The target is a ParA family protein: MRTIALVTQKGGSGKSTLSASLAVEMQARGETVFLVDMDPQRSLATWARGRTDRRLAGAAVGPGQLTEVLGSLADRGVTLAIIDTPASLSAASEAAMLAADLIVIPVRPTIFDIWSSEATWQRVRALGRDCAFVLNQCSSLQGSRRVREGAAALAAMGGLLQPLITARVEFQDAMQRGLGPTELDPHGPAAEEIRQLCESIRRRMARDRFQGRSAPMAA

The starting design is a minibinder of 89 residues: GRKFGVEIPLPIDNKDPKQNQIYIKGMTPKEIRDALKKMAKVVKDSKANRKMFIIFLSVFLILFKAEAEDVDEDKAVIKVAEDLIKELE

Modelled complex:
Amino acid sequence: MRTIALVTQKGGSGKSTLSASLAVEMQARGETVFLVDMDPQRSLATWARGRTDRRLAGAAVGPGQLTEVLGSLADRGVTLAIIDTPASLSAASEAAMLAADLIVIPVRPTIFDIWSSEATWQRVRALGRDCAFVLNQCSSLQGSRRVREGAAALAAMGGLLQPLITARVEFQDAMQRGLGPTELDPHGPAAEEIRQLCESIRRRMARDRFQGRSAPMAA
Amino acid sequence: GRKFGVEIPLPIDNKDPKQNQIYIKGMTPKEIRDALKKMAKVVKDSKANRKMFIIFLSVFLILFKAEAEDVDEDKAVIKVAEDLIKELE
Repeated sequence: MRTIALVTQKGGSGKSTLSASLAVEMQARGETVFLVDMDPQRSLATWARGRTDRRLAGAAVGPGQLTEVLGSLADRGVTLAIIDTPASLSAASEAAMLAADLIVIPVRPTIFDIWSSEATWQRVRALGRDCAFVLNQCSSLQGSRRVREGAAALAAMGGLLQPLITARVEFQDAMQRGLGPTELDPHGPAAEEIRQLCESIRRRMARDRFQGRSAPMAA
Repeated sequence: GRKFGVEIPLPIDNKDPKQNQIYIKGMTPKEIRDALKKMAKVVKDSKANRKMFIIFLSVFLILFKAEAEDVDEDKAVIKVAEDLIKELE
């Protein structure tokens, strides 16, 4: 079983939207996915309650039970656990970072969010872990100087996953219906961005495992 | 009866959204046992739904035991969940 933790220092970065979108697409690729909701606002659990057609298992889990839950999931044939963490760095987010094979940090393309990413990156490194960033809620003007400079800074820290994720109404429409963008409109641009992001995550996890940089499991 | 704050969504492949999830927050131990037994009947004829429900029950046991007290009502919930895992495997 592999484990991905979505982590952010700020609310509004689209962390739960990406957690749900990735879970749907990874399941479509043949993974047995389990969503671990550690966010007190329960956005991911609320989204899951709206689903009507495709099974996607999940539970609200506290930091004290995370290791045992992940072990049980692995024993029962879950192949991918996706952990949605609180909007602020906390004991819950640290437990998730220590348990995950990959830490994914969504960042809005704003100067303050990019600047705050350094503090988040330093926190991840202080735990002896590595992470990857994804720029989310980008405008159609992805080539702007501020976006390019921010992307370069993120790439220099933990690495920047491709593609940039565009701010699209399809993400909001999908979330309101308990869907992922690949279910809402399989041939749409939001679906294509999520498929490409899943490929980038899969390649990053394969690279890290091959080089022995995967997050260690608890002893 | 005491009420538990465990939140466990379990989507089941059916057309009724209210049957797609078990939400046990605020349920008494008796209500939990009844909900688990009812869901076991819903899933028993589908291998995929049984697999997902077994995963749910395994996680439920971990979360429930973290809040459970040493009383007969809580032990009965644990017993029902354990028996259902064995029955559905």

The site on the target includes a strand (L56 to A60), a nonpolar patch (F34, V69, L73, V78) and several arginines (R42, R49, R55, R76). The binder lays its first strand along the target strand, its second strand by R49 and its second helix across the patch. Structures and outcomes here are computed rather than measured, with each mutation's effect inferred from how a structure prediction model scores the interface. Each trial is compared with the template, the best design so far.

Q: What does Q21→S do in the binder's second strand?

A: Predicted affinity is about the same, and the template stays. Q21 lies against target R49 and hydrogen-bonds to the backbone of A48 and R49. The shorter serine only grazes R49, which suggests those bonds contribute little.

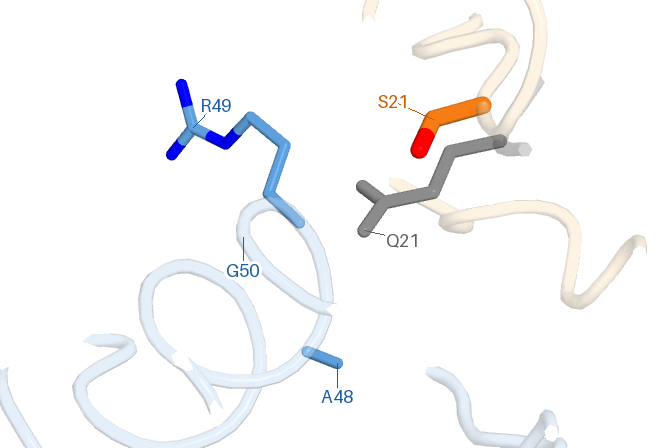
Q21→S by target A48 and R49, with the old side chain gray, the new one orange and target residues blue. The close-ups each come from a single predicted structure, whose polar contacts are dashed; some don't hold up in repeat predictions, and the text doesn't count them.

Q: How does L63→I, in the second helix, fare?

A: It is predicted to impair binding and is dropped. Leucine rests on target Q65, whereas isoleucine merely brushes A59 and A60. The binder's first strand also loses its backbone hydrogen bond with target A60 and its packing against A59 and L56. Branching closer to the backbone may disturb how helix and strand sit together.

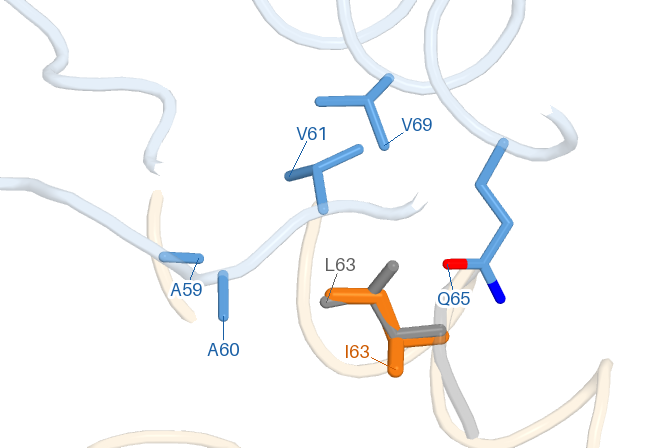
L63→I with target A59, A60, Q65 and V69.

Q: What follows from E7→V in the first strand?

A: The mutation is predicted to be tolerated, without displacing the template. E7 forms salt bridges with target R42 and R49 and a backbone hydrogen bond with A60. Valine has only faint contact with target A45, A59 and A60, so the charge pairing appears dispensable.

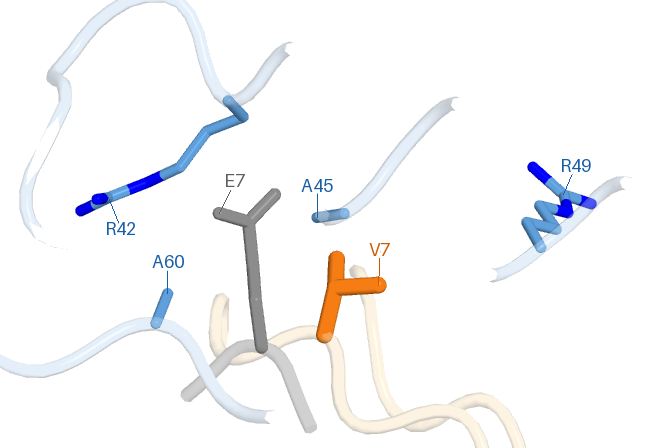
E7→V among target R42, A45, R49 and A60.

Q: What is the effect of I62→H in the second helix?

A: Predicted affinity falls sharply, and isoleucine stays. I62 fits against target Q65, E68 and V69. Histidine keeps only E68, and binder A66 loses target Q65. A polar ring probably substitutes poorly for an aliphatic side chain beside nonpolar V69.

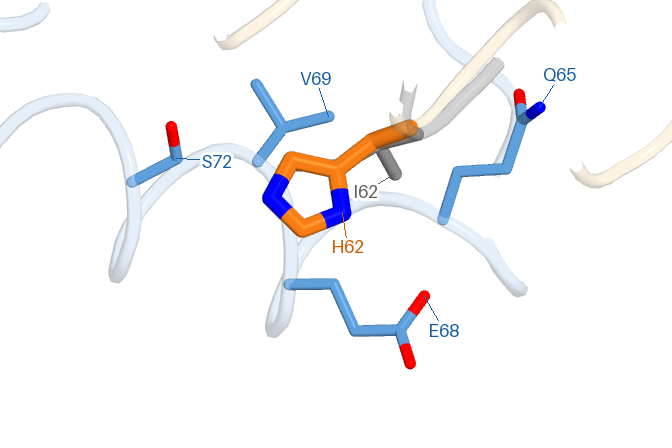
I62→H facing target Q65, E68, V69 and S72.

Q: How do E7→L in the first strand and S58→Q in the second helix do together?

A: The pair is inferior by the score and is discarded. L7 trades the salt bridges for packing against target A45 and R49, while Q58 touches target R76 without serine's hydrogen bond. Since valine is tolerated at position 7, suspicion falls on Q58, but neither mutation is isolated.

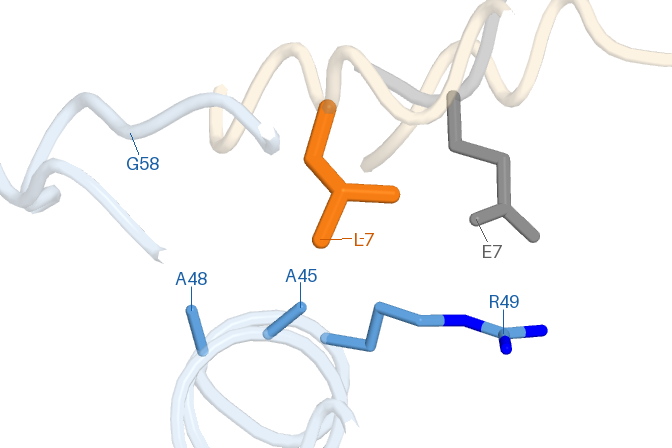
E7→L by target A45 and R49, with the old binder laid onto the new pose.

Q: What happens with E89→W at the binder's C-terminus?

A: Predicted affinity hardly moves, so the template stands. A salt bridge with target R76 gives way to a glancing contact. A charge pair at a chain end may be too mobile to contribute much.

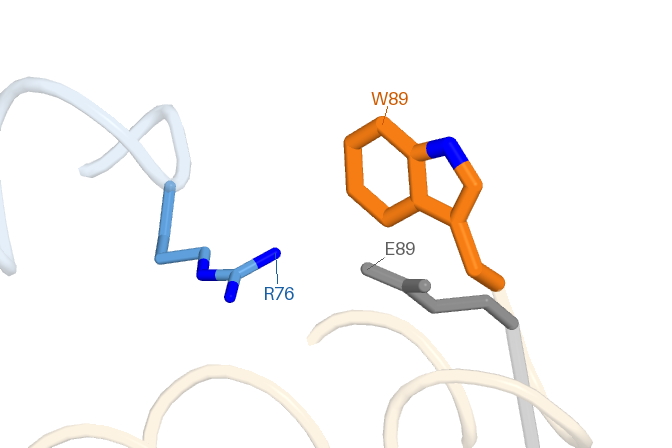
E89→W beside target R76.

Q: What comes of I12→V and D13→P, in the loop after the first strand?

A: This design is expected to be a stronger binder and becomes the template. The contacts do not explain why: D13's salt bridge with target R55 disappears, binder P9 and P11 lose packing, and both new residues only skim target R54. Proline might stiffen the loop, but neither mutation can be credited alone.

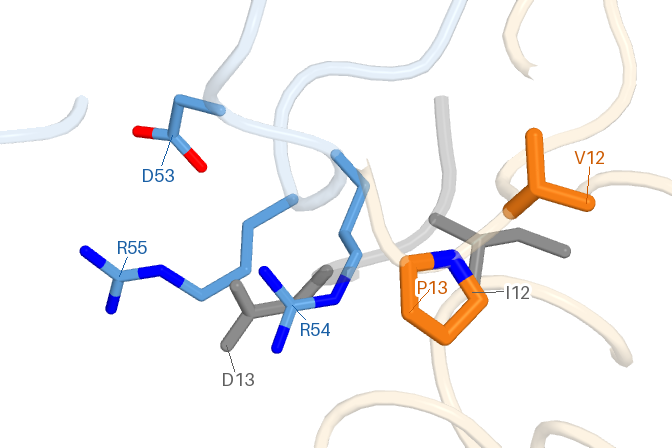
I12→V and D13→P near target D53, R54 and R55.

Q: How does P13→E in that loop fare alongside A66→N in the second helix?

A: The combination is predicted to be damaging and is not kept. E13 loses proline's light touch on target R54 and finds no steady partner. N66 retains alanine's contact with target Q65 and adds a hydrogen bond to it. These contacts leave the decline unexplained.

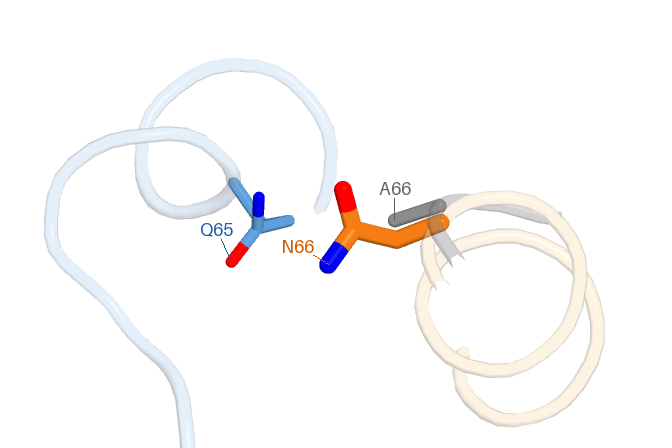
A66→N next to target Q65.

Q: What about P13→D in the loop with I62→K in the second helix?

A: A much weaker binder is expected, and the template stays. D13, like proline, just reaches target R54. K62 lies against target E68 and S72, leaving Q65 and V69, and forms no salt bridge with E68. The resemblance to I62→H points to the loss of isoleucine, though two residues change here.

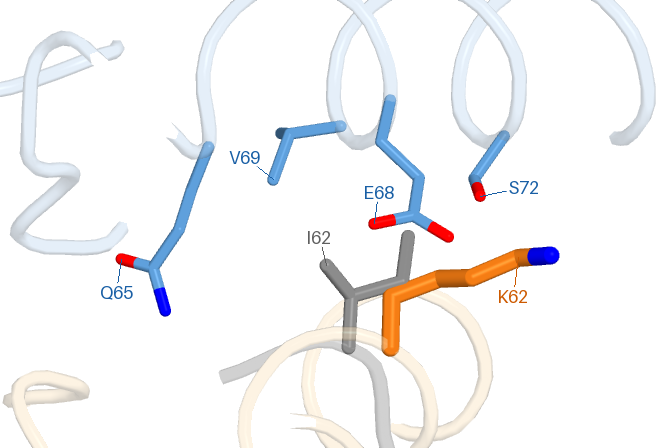
I62→K with target Q65, E68, V69 and S72.

Q: What does Q21→T do in the second strand?

A: It is level with the template by the score and is not adopted. Threonine still leans on target R49 but loses the hydrogen bond to A48's backbone. As with serine, glutamine's reach seems unnecessary.

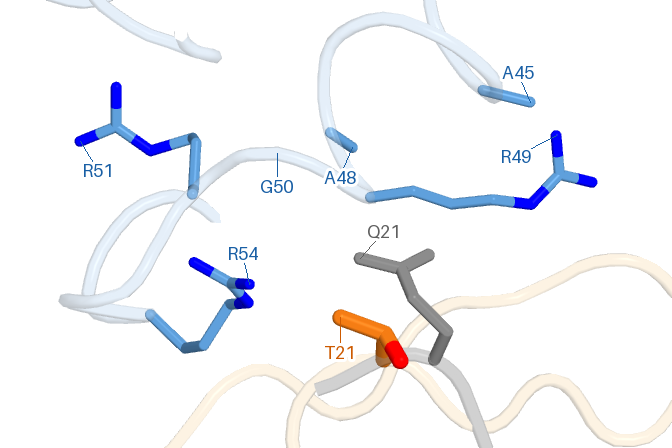
Q21→T near target A48 and R49.

Q: What results from P9→V in the first strand and Y23→T in the second?

A: Predicted affinity is essentially unchanged, and neither is kept. Where proline only brushes target G58, V9 makes a backbone hydrogen bond with it and also contacts R49. T23 stays against target R49 but loses tyrosine's hydrogen bonds to R49 and the A45 backbone. Binder K25 also ends up near the like-charged target R49. Gains and losses may cancel.

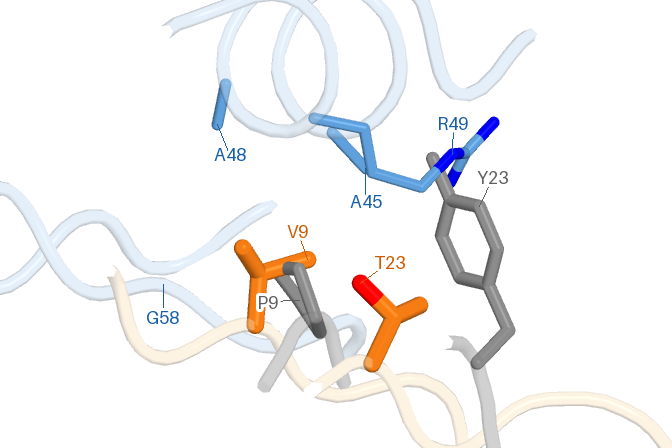
P9→V and Y23→T with target A45, A48, R49 and G58.

Q: How does P11→T, in the first strand, fare?

A: It is predicted to improve binding and joins the template. P11 scarcely meets target R54. T11 packs along target T52, D53 and R54, hydrogen-bonds to R51's backbone and pairs backbone to backbone with L56. Binder P9 also gains a backbone bond with target G58, although binder I62 loses target Q65. Threonine has the backbone NH that proline lacks, which plausibly lets the strands pair more fully.

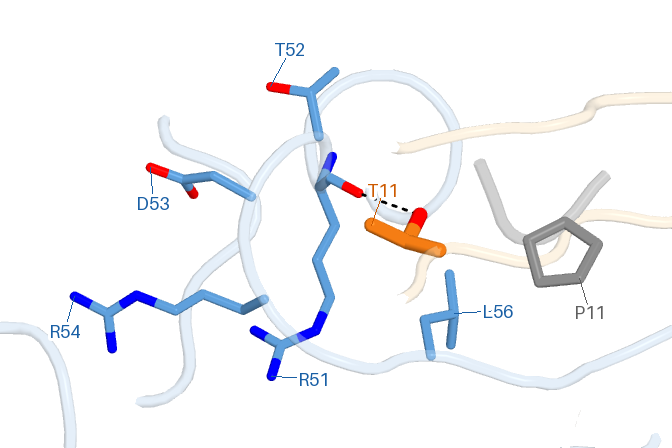
P11→T among target R51, T52, D53, R54 and L56.

Q: What does the loop mutation P13→D do on its own?

A: It is predicted to be neutral, so proline remains. Both residues rest on target R55, and aspartate adds a salt bridge and a hydrogen bond to its backbone, while some packing is lost elsewhere. This supports blaming I62→K for the earlier drop, although the template has since changed.

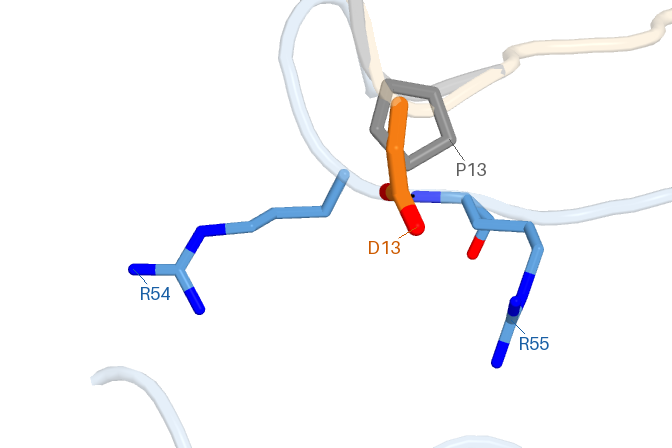
P13→D beside target R54 and R55.

Q: What is the effect of P9→W in the first strand?

A: Predicted affinity rises, and W9 enters the template. Tryptophan keeps proline's contacts with target A48 and G58, including the backbone bond, and gives up L56 for A45, A57 and A59. Binder E7 also regains its salt bridge with target R42. The small alanines and glycine probably leave room for a broad ring to cover them.

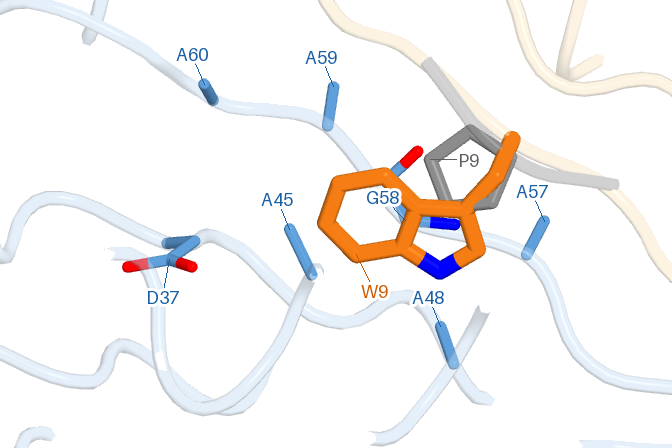
P9→W with target A45, A48, A57, G58 and A59.

Q: How do W9→I in the first strand and I55→Q in the second helix do together?

A: They are predicted to be tolerated, with no gain, so the template holds. I9 keeps target A48 and the G58 backbone bond, exchanging A45, A57 and A59 for R49. Q55 leaves target F34, keeps V78 and hydrogen-bonds to R76's backbone. Binder T11 and Q21 also gain hydrogen bonds to the target. Either isoleucine serves about as well as tryptophan, or the other changes compensate.

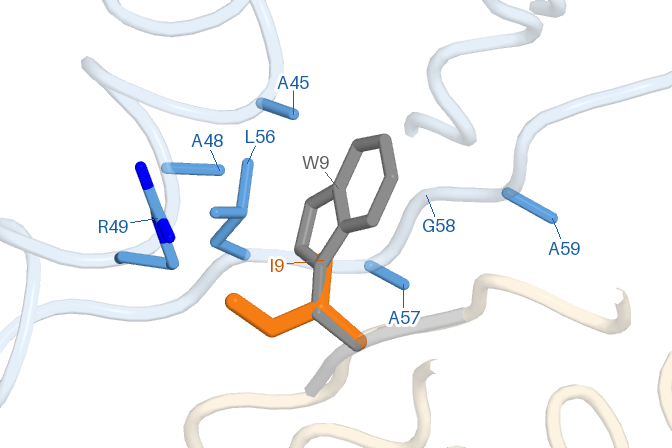
W9→I near target A45, A48, R49 and G58.

The best design carries P9→W, P11→T, I12→V and D13→P. It is expected to be a far stronger binder than the start, and its interface is predicted with confidence.

Its sequence is: GRKFGVEIWLTVPNKDPKQNQIYIKGMTPKEIRDALKKMAKVVKDSKANRKMFIIFLSVFLILFKAEAEDVDEDKAVIKVAEDLIKELE

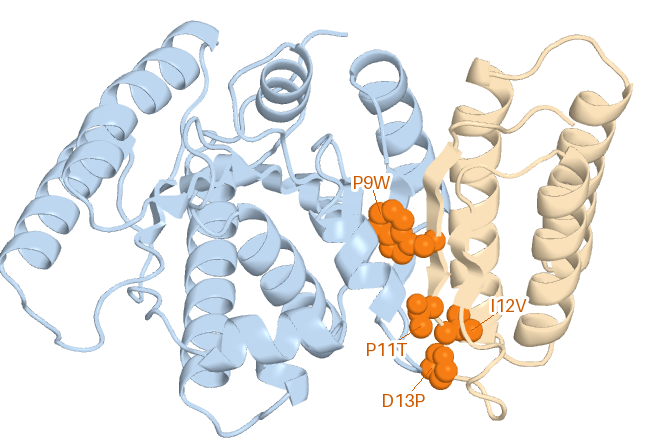
The final complex, with the target pale blue, the binder pale orange and side chains that differ from the start as orange spheres.

Against this target, the predictions favor a binder strand that pairs with the target's backbone, joining binder positions 7, 9 and 11 to target A60, G58 and L56. They prefer threonine to proline at 11, and tryptophan to proline at 9, where the ring covers small nonpolar residues. Isoleucine may also serve at 9.

They also favor a nonpolar helix face, with binder I55 and V59 over the patch around target F34, I62 against target V69 and L63 against target Q65. Avoid polar or charged replacements at 62, present in both of the steepest predicted losses, and isoleucine at 63. Small S58 and A66 are prudent to keep, although their replacements appear only in paired mutations. Salt bridges from binder positions 7, 13 and 89 and hydrogen bonds from 21 each seem optional, so strand pairing and nonpolar fit deserve priority over matching the target's arginines.